# Shaping a minibinder against a DUF4157 protein

Our target was a DUF4157 domain-containing protein from Desulfobacterales bacterium S7086C20, possibly just one domain of it.

Target sequence: MHVQLTLKRNLFAPILLCFYFLSLCSTARAESPEDITWKSLETKHTIIHYQNDKELEKFNVRIDYGPRNWGLKRLFSSSSPDNLEEIVGKKVDILFKRVQKILGMRKKMDKVTVNVYQDKDRLHKAFTKIYRTQCHLRAWYRYKNNTVYVNVRDLHEGMLAHELAHAIIDHYLLVRPPRATAEILARYVDSHLK

We started from this 88-residue minibinder: MKKLDKYIKILKRIFKIIRPNIKDVVKEYGLDKEDQKEIIKYLEKNRKLISEKDKDGKEEIDEMAKELKKIKKIFKKINKKGKFKFKD

Computed backbone of the complex, before any changes:
């Protein structure tokens, strides 16, 4: 009886220690940027995080991909948030499927998160927060959280497709290829979008 | 069985994508000796897996070996031109 009660108390100590570390990490990040309020657009293959409708409009313009008549529709019809989300969602899902087709890597996978930052400075701050070093990239994919990071000012359909390729490759292959090999494949995707 | 065949087909496709694009990637990105080593190791591992699992692909296995030699030769030429300033 006494030994069992002592073991129960000892088993709780590791759990309390884990809680303590998590609380300290949250407190140490009290000045982390919570000033970004994200809006979300869920598509068939992605979850797109963006700051506001203006940034989503810029995203839509920068991704020049989809059925031929979509450019004319945008030109001749009033843009509204609901129409914008529908257009962007269809574009991104078409692009995603095209990347899968180019690679031959069609497999059901979890939706890829796409964080759309307003500019390079915001993108680099996100990088530094994650990796604790200076960012020199215009976009990247992070396997750990299945997230693509882009900024709308540098964005084009080839850049987005390149990063989506990393997500697709890393979830299709049993052994993830080394970085240089994956970059060759992602570059191949970009050059074959047309 | 069908899933394995599909996976083997993708590994063969990766091989076919890598070989013709290696020169352009070296020019644009500057592959160092470690990158070259990783690419060769990955392709060799894939070829070994295909040779062990593929019921249909003996001719392709031999072709892959030839293509690996071509890739190694490309890397040797790049390294001789002094694209990397240091010896190791």
């Amino acid at each position: 009886m006494h030994v069992q009660l002592t073991l129960k108390r000892n088993l709780f100590a590791p759990i309390l220690l884990c809680f303590y570390f998590l609380s300290l990490c949250s407190t140490a990040r009290a000045e982390s940027p919570e000033d970004i309020t994200w809006k979300s657009l869920e598509t068939k293959h992605t979850i797109i995080h963006y700051q506001n409708d203006k940034e989503l409009e810029k995203f839509n313009v920068r991704i020049d991909y989809g059925p031929r008549n979509w450019g004319l529709k945008r030109l001749f019809s009033s843009s509204s948030p609901d129409n914008l989300e529908e257009i962007v969602g269809k574009k991104v899902d078409i692009l995603f499927k095209r990347v899968q087709k180019i690679l031959g890597m069609r497999k059901k996978m979890d939706k890829v998160t796409v964080n759309v930052y307003q500019d390079k400075d915001r993108l680099h701050k996100a990088f530094t927060k994650i990796y604790r070093t200076q960012c020199h990239l215009r976009a990247w994919y992070r396997y750990k959280n299945n997230t693509v990071y882009v900024n709308v000012r540098d964005l084009h359909e080839g850049m987005l497709a390149h990063e989506l390729a990393h997500a697709i490759i890393d979830h299709y292959l049993l052994v993830r290829p080394p970085r240089a090999t994956a970059e060759i494949l992602a570059r191949y995707v970009d050059s074959h979008l047309k | 069985m069908k899933k394995l065949d599909k996976y083997i087909k993708i590994l063969k496709r990766i091989f076919k994508i890598i070989r013709p694009n290696i020169k352009d990637v070296v020019k644009e990105y500057g592959l160092d000796k470690e990158d070259q080593k990783e690419i060769i190791k990955y392709l060799e591992k894939n070829r070994k897996l295909i040779s062990e699992k593929d019921k249909d692909g003996k001719e392709e296995i031999d072709e892959m070996a030839k293509e690996l030699k071509k890739i190694k030769k490309i890397f040797k030429k790049i390294n001789k031109k002094g694209k990397f300033k240091f010896k190791d």

The site joined two stretches of the target. One ran from a helix end at K101 to L103 into a loop containing G104 and M105. The other ran from Y172 through a loop, L173 to P178, into a helix bearing A180, T181, I184, L185, R187 and Y188. The binder's first two helices lay against this surface.

Every structure and every effect on binding described here came from computation, not from experiment.

## Helix 1 and its neighbors

We began with three substitutions: K to L at position 6, I to F at 14 and I to R at 18. This variant was a far poorer predicted binder. Binder K6 had only grazed target Y172, but I14 had rested on M105, L173 and L185, and I18 on I184 and L185. The variant yielded no reliable pose, so we could only infer that a bulky ring or a charge might have fitted badly on this hydrophobic patch.

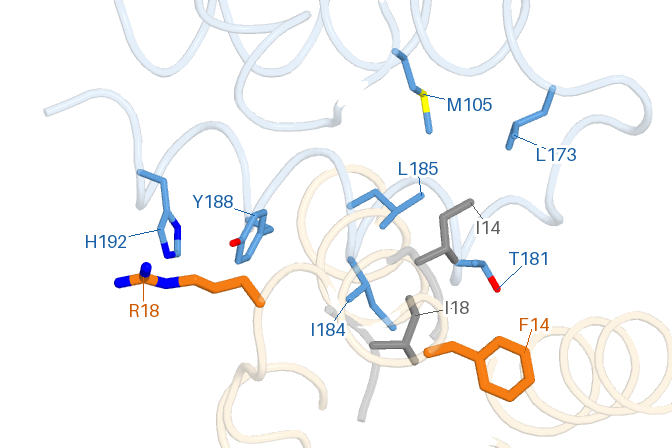
I to F at 14 and I to R at 18, overlaid on the earlier pose near target M105, L173, I184 and L185, with old side chains gray, new ones orange and target residues blue. These views use one predicted model apiece and draw its polar contacts as dashes; the text counts only contacts that most of the models share.

Next, from the starting design again, came Y to M at position 7, I to T at 14 and D to N at 35. Predicted affinity fell sharply, and the binder could not be placed with confidence. Binder Y7 had packed against target L173 and L174 and hydrogen-bonded to the L174 backbone, while D35 had touched A180. Methionine lacks tyrosine's ring and hydroxyl, and threonine offers less nonpolar surface than isoleucine, so either could have contributed.

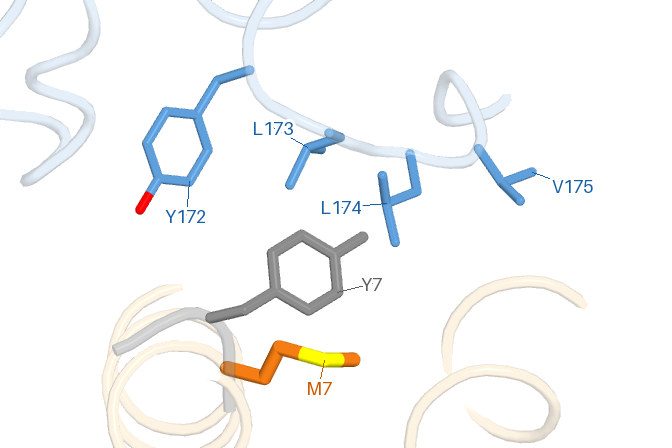
Y to M at 7, overlaid on the earlier pose beside target Y172 to V175.

A single substitution followed, R to A at position 13, and the calculation strongly disfavored it. The binder's arginine had hydrogen-bonded to the backbone of target I102, whereas alanine made no lasting contact. Helix ends often expose carbonyl oxygens, and a long, positively charged donor probably suited this one.

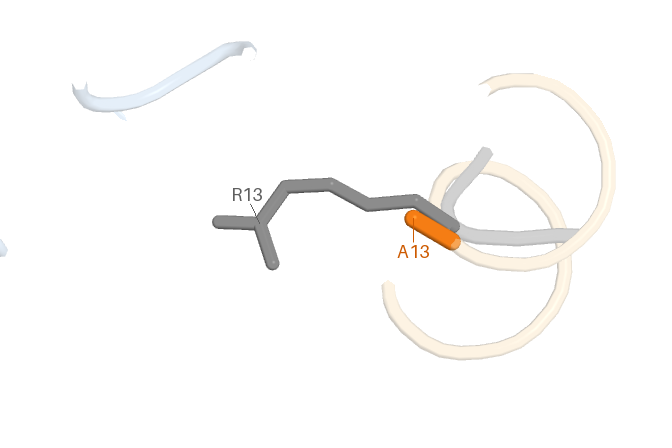
R to A at 13, with the old binder overlaid on the new pose.

We then combined Y to V at position 7, R to D at 13 and Y to D at 29. The variant was predicted to bind much more weakly, with no trustworthy pose. It gave up the side chains that had bonded to target L174 and I102, along with the ring that had lain against R187. Aspartate could in principle pair with that arginine, but we could not judge it separately.

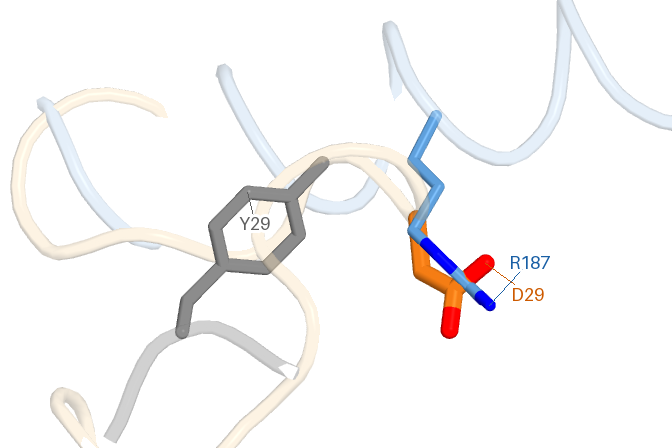
Y to D at 29, overlaid on the earlier pose next to target R187.

## Around the target's loops

The next variant carried L to V at position 11, E to Q at 38 and I to V at 39. It was a poorer predicted binder. Binder position 11 lost a faint contact with target L173. Yet Q38 still met P178, V39 reached T181 as well as A180, and binder Y42 gained contacts with V175 and R176. The contacts did not readily explain the decline.

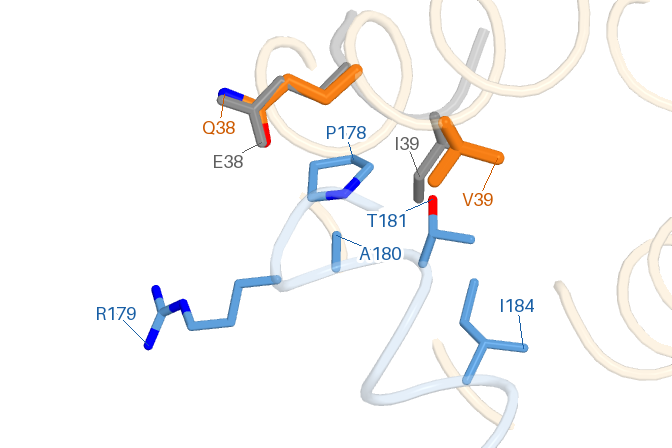
I to V at 39 and E to Q at 38, with target P178 to T181 and I184.

With K to S at position 6, Y to V at 7 and E to D at 38, predicted affinity dropped steeply. Binder S6 still brushed target Y172 and D38 still met P178, but V7 kept none of tyrosine's hold on L173 and L174. That made the short valine the likeliest cause, though it was not tested alone.

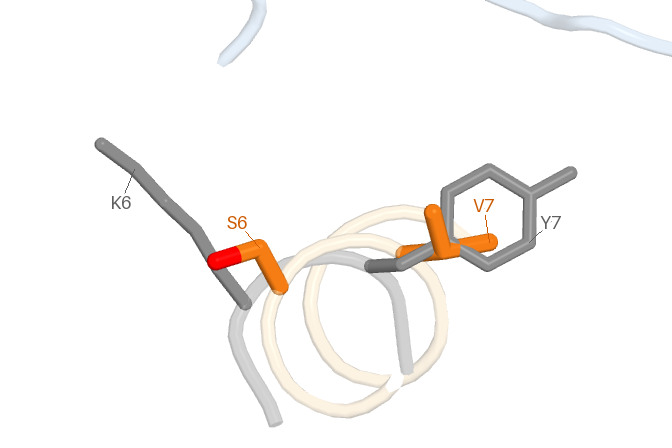
Y to V at 7 and K to S at 6, with the old binder overlaid on the new pose.

Together, Y to L at position 7, I to L at 10 and Y to K at 42 were predicted to weaken binding greatly. Binder L10 kept isoleucine's partners, target G104, M105 and Y172. L7, however, only skimmed Y172, and K42 retained P178 while losing P177 and T181. The binder shifted, trading several contacts along the target's helix. Removing aromatic rings from both ends of the L173 to P178 loop plausibly loosened the fit.

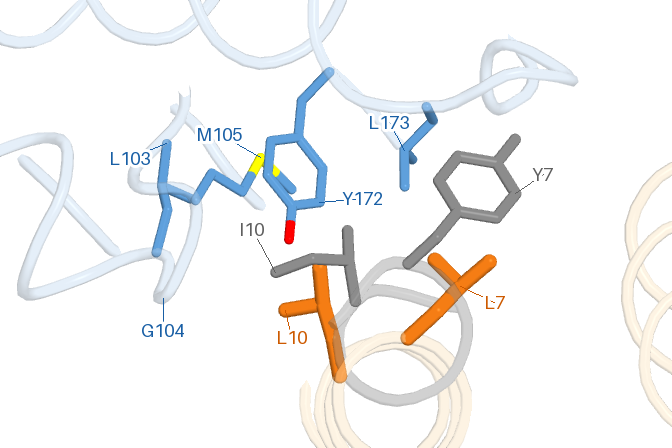
I to L at 10 and Y to L at 7 near target G104, M105, Y172 and L173, with the old binder overlaid on the new pose.

We next changed I to T at position 10, and predicted affinity rose. Isoleucine had simply packed against target G104, M105 and Y172. Threonine still packed against the latter two, and it hydrogen-bonded to Y172 and the G104 backbone. A spot that looked hydrophobic apparently had polar groups that a small hydroxyl side chain could satisfy. This became the best design so far.

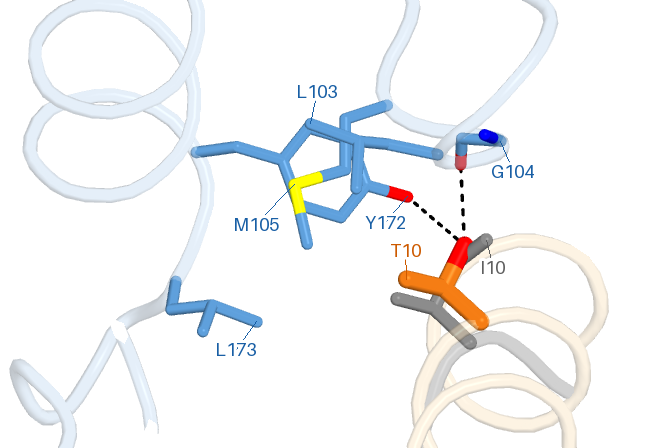
I to T at 10, among target L103, G104, M105, Y172 and L173.

## Helix 2 and the proline-rich loop

On that background we made V to T at position 25, Y to W at 42 and N to T at 46. Predicted binding was essentially unchanged. Binder W42 kept tyrosine's contacts with target P177, P178 and T181, extended to L173 and V175, and hydrogen-bonded to the V175 backbone. T25 stayed on I184, and position 46 remained out of contact. Among other changes, binder D35 lost a salt bridge to R179. Gains and losses may have cancelled, and we kept the previous design.

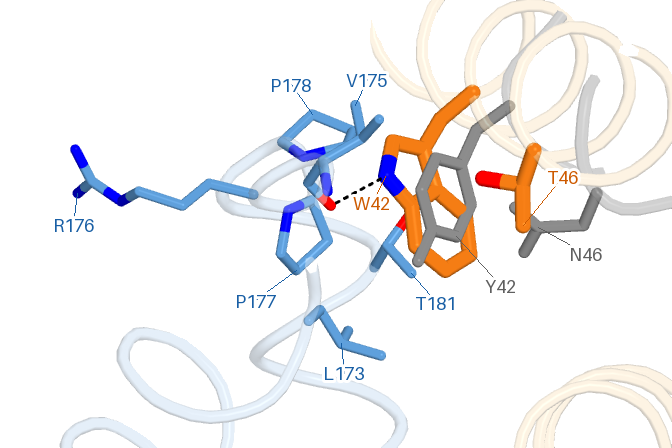
Y to W at 42 and N to T at 46, beside target L173, V175 to P178 and T181.

Another variant paired Y to W at position 42 and N to T at 46 with P to E at 20. It was predicted to bind more tightly. The broad indole again covered the target's loop and bonded to the V175 backbone, which T46 now lay near. The pose shifted: binder I22 reached I184 and K45 reached V175, while T10 left M105, I14 left L173 and the D35 salt bridge disappeared.

Neither proline nor glutamate at 20 held a contact with the target. Removing proline may have relaxed helix 1, or keeping valine at 25 may have mattered, and we could not separate these explanations. All three substitutions joined T10 in the best design so far.

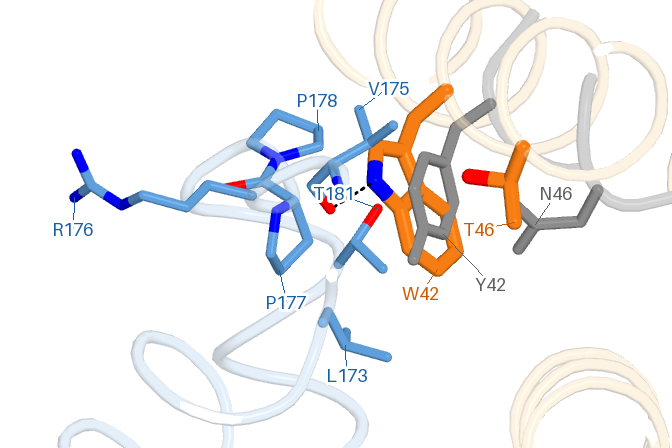
Y to W at 42 and N to T at 46 in the variant with E20, beside target L173, V175 to P178 and T181.

Changing I to L at position 39 left predicted affinity about level. Leucine kept target T181 but lost A180. Elsewhere, binder T10 regained M105 and L49 met L174, while I22 left I184. Either shape seemed acceptable, and isoleucine stayed.

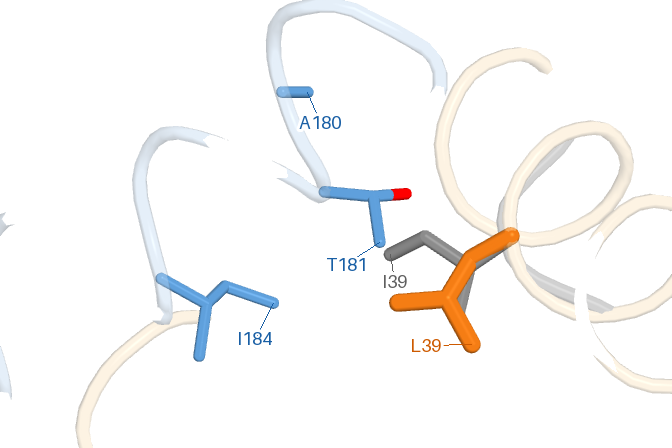
I to L at 39, facing target A180, T181 and I184.

## Across both binder helices

We then tried I to F at position 17, E to D at 38 and L to I at 49, a combination disfavored by the calculation. Binder F17 added target I184 to isoleucine's partners, L185 and Y188, while positions 38 and 49 kept their contacts. But T10 lost its hydrogen bond to Y172, I22 left I184 and D35 left A180. The larger ring may have nudged the binder out of place, although the three changes were not separated.

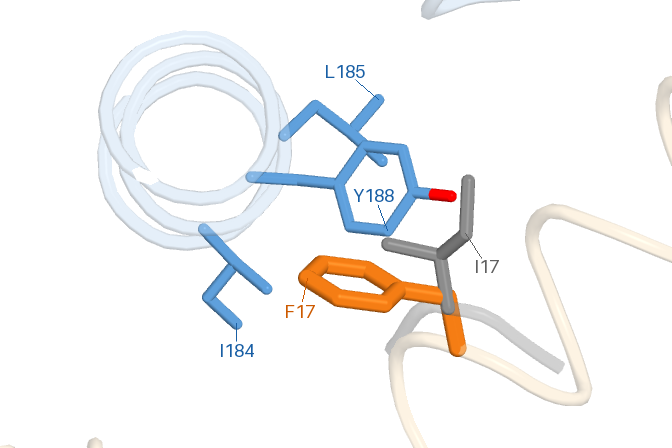
I to F at 17, against target I184, L185 and Y188.

L to F at position 49 made little difference to predicted binding. Leucine had grazed target L174 and V175, and phenylalanine settled against L174. Binder R13 gained a hydrogen bond to the K101 backbone, while Y29 lost one to R187. Extra bulk at this edge brought no clear benefit and was not retained.

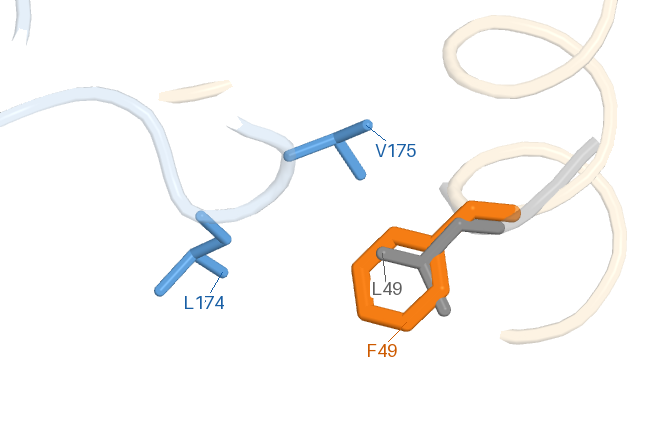
L to F at 49, beside target L174 and V175.

With T to S at position 10, predicted affinity held about steady. Serine preserved the hydrogen bonds to target G104 and Y172 and the packing on Y172. This suggested that the hydroxyl mattered more than threonine's methyl group. We kept threonine.

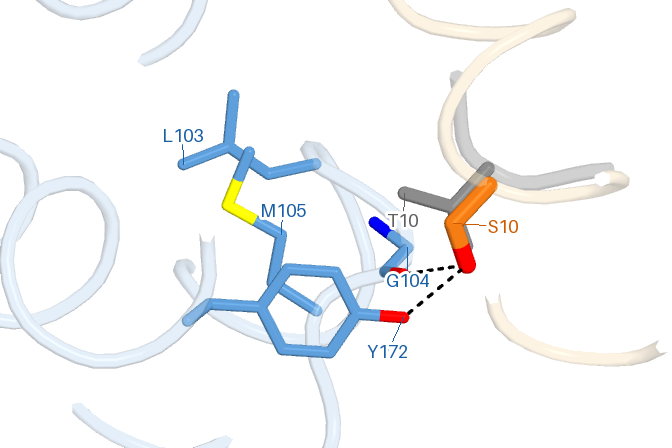
T to S at 10, near target L103, G104, M105 and Y172.

T to N at position 10, I to W at 14 and N to V at 21 gave a variant predicted to bind more weakly. Binder N10 bonded to the backbone of target L103 and G104 but lost Y172. W14 kept M105 and L185, added L103 and Y188, and bonded to the L103 backbone, while V21 only brushed I184. Although L49 and K53 gained L174, I17 left L185, and I18 and I22 left I184. Tryptophan may have won its contacts at its neighbors' expense.

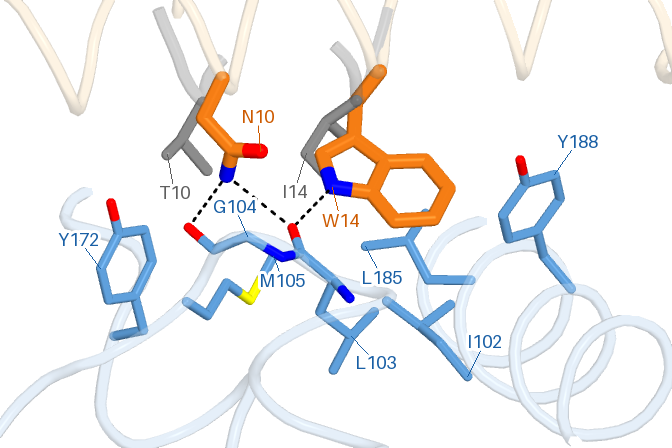
I to W at 14 and T to N at 10, near target I102 to M105, Y172, L185 and Y188.

## The whole interface

The best design overall carried I to T at position 10, P to E at 20, Y to W at 42 and N to T at 46. It was a far better predicted binder than the start, with a confidently modelled interface.

Final sequence: MKKLDKYIKTLKRIFKIIRENIKDVVKEYGLDKEDQKEIIKWLEKTRKLISEKDKDGKEEIDEMAKELKKIKKIFKKINKKGKFKFKD

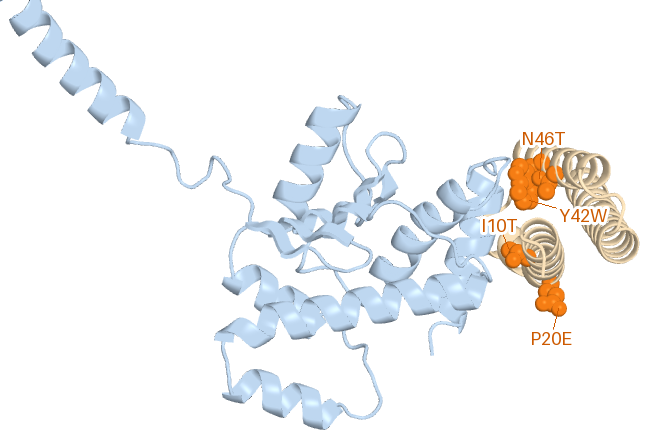
The final complex, with the target pale blue, the binder pale orange and side chains that differ from the start as orange spheres.

What did this target want? The predictions favored hydrogen bonds to its exposed backbone: from binder R13 to I102, from T or S at 10 to G104, from Y7 to L174 and from W42 to V175. They favored aromatic rings at 7 and 42 to cover the loop, and a small hydroxyl side chain at 10 that also reached Y172.

Between these anchors, the favored design laid aliphatic side chains at 14, 17, 18, 22, 25 and 39 over target M105, A180, T181, I184 and L185. Binder E28 formed a salt bridge with R187, which Y29 also held, and D35, E38 and K45 lined the rim.

The clearest thing to avoid was trimming R13 to alanine. The predictions also disfavored every variant that replaced Y7, put a large ring at 14 or 17, or placed a charge at 18, though those substitutions always came with others.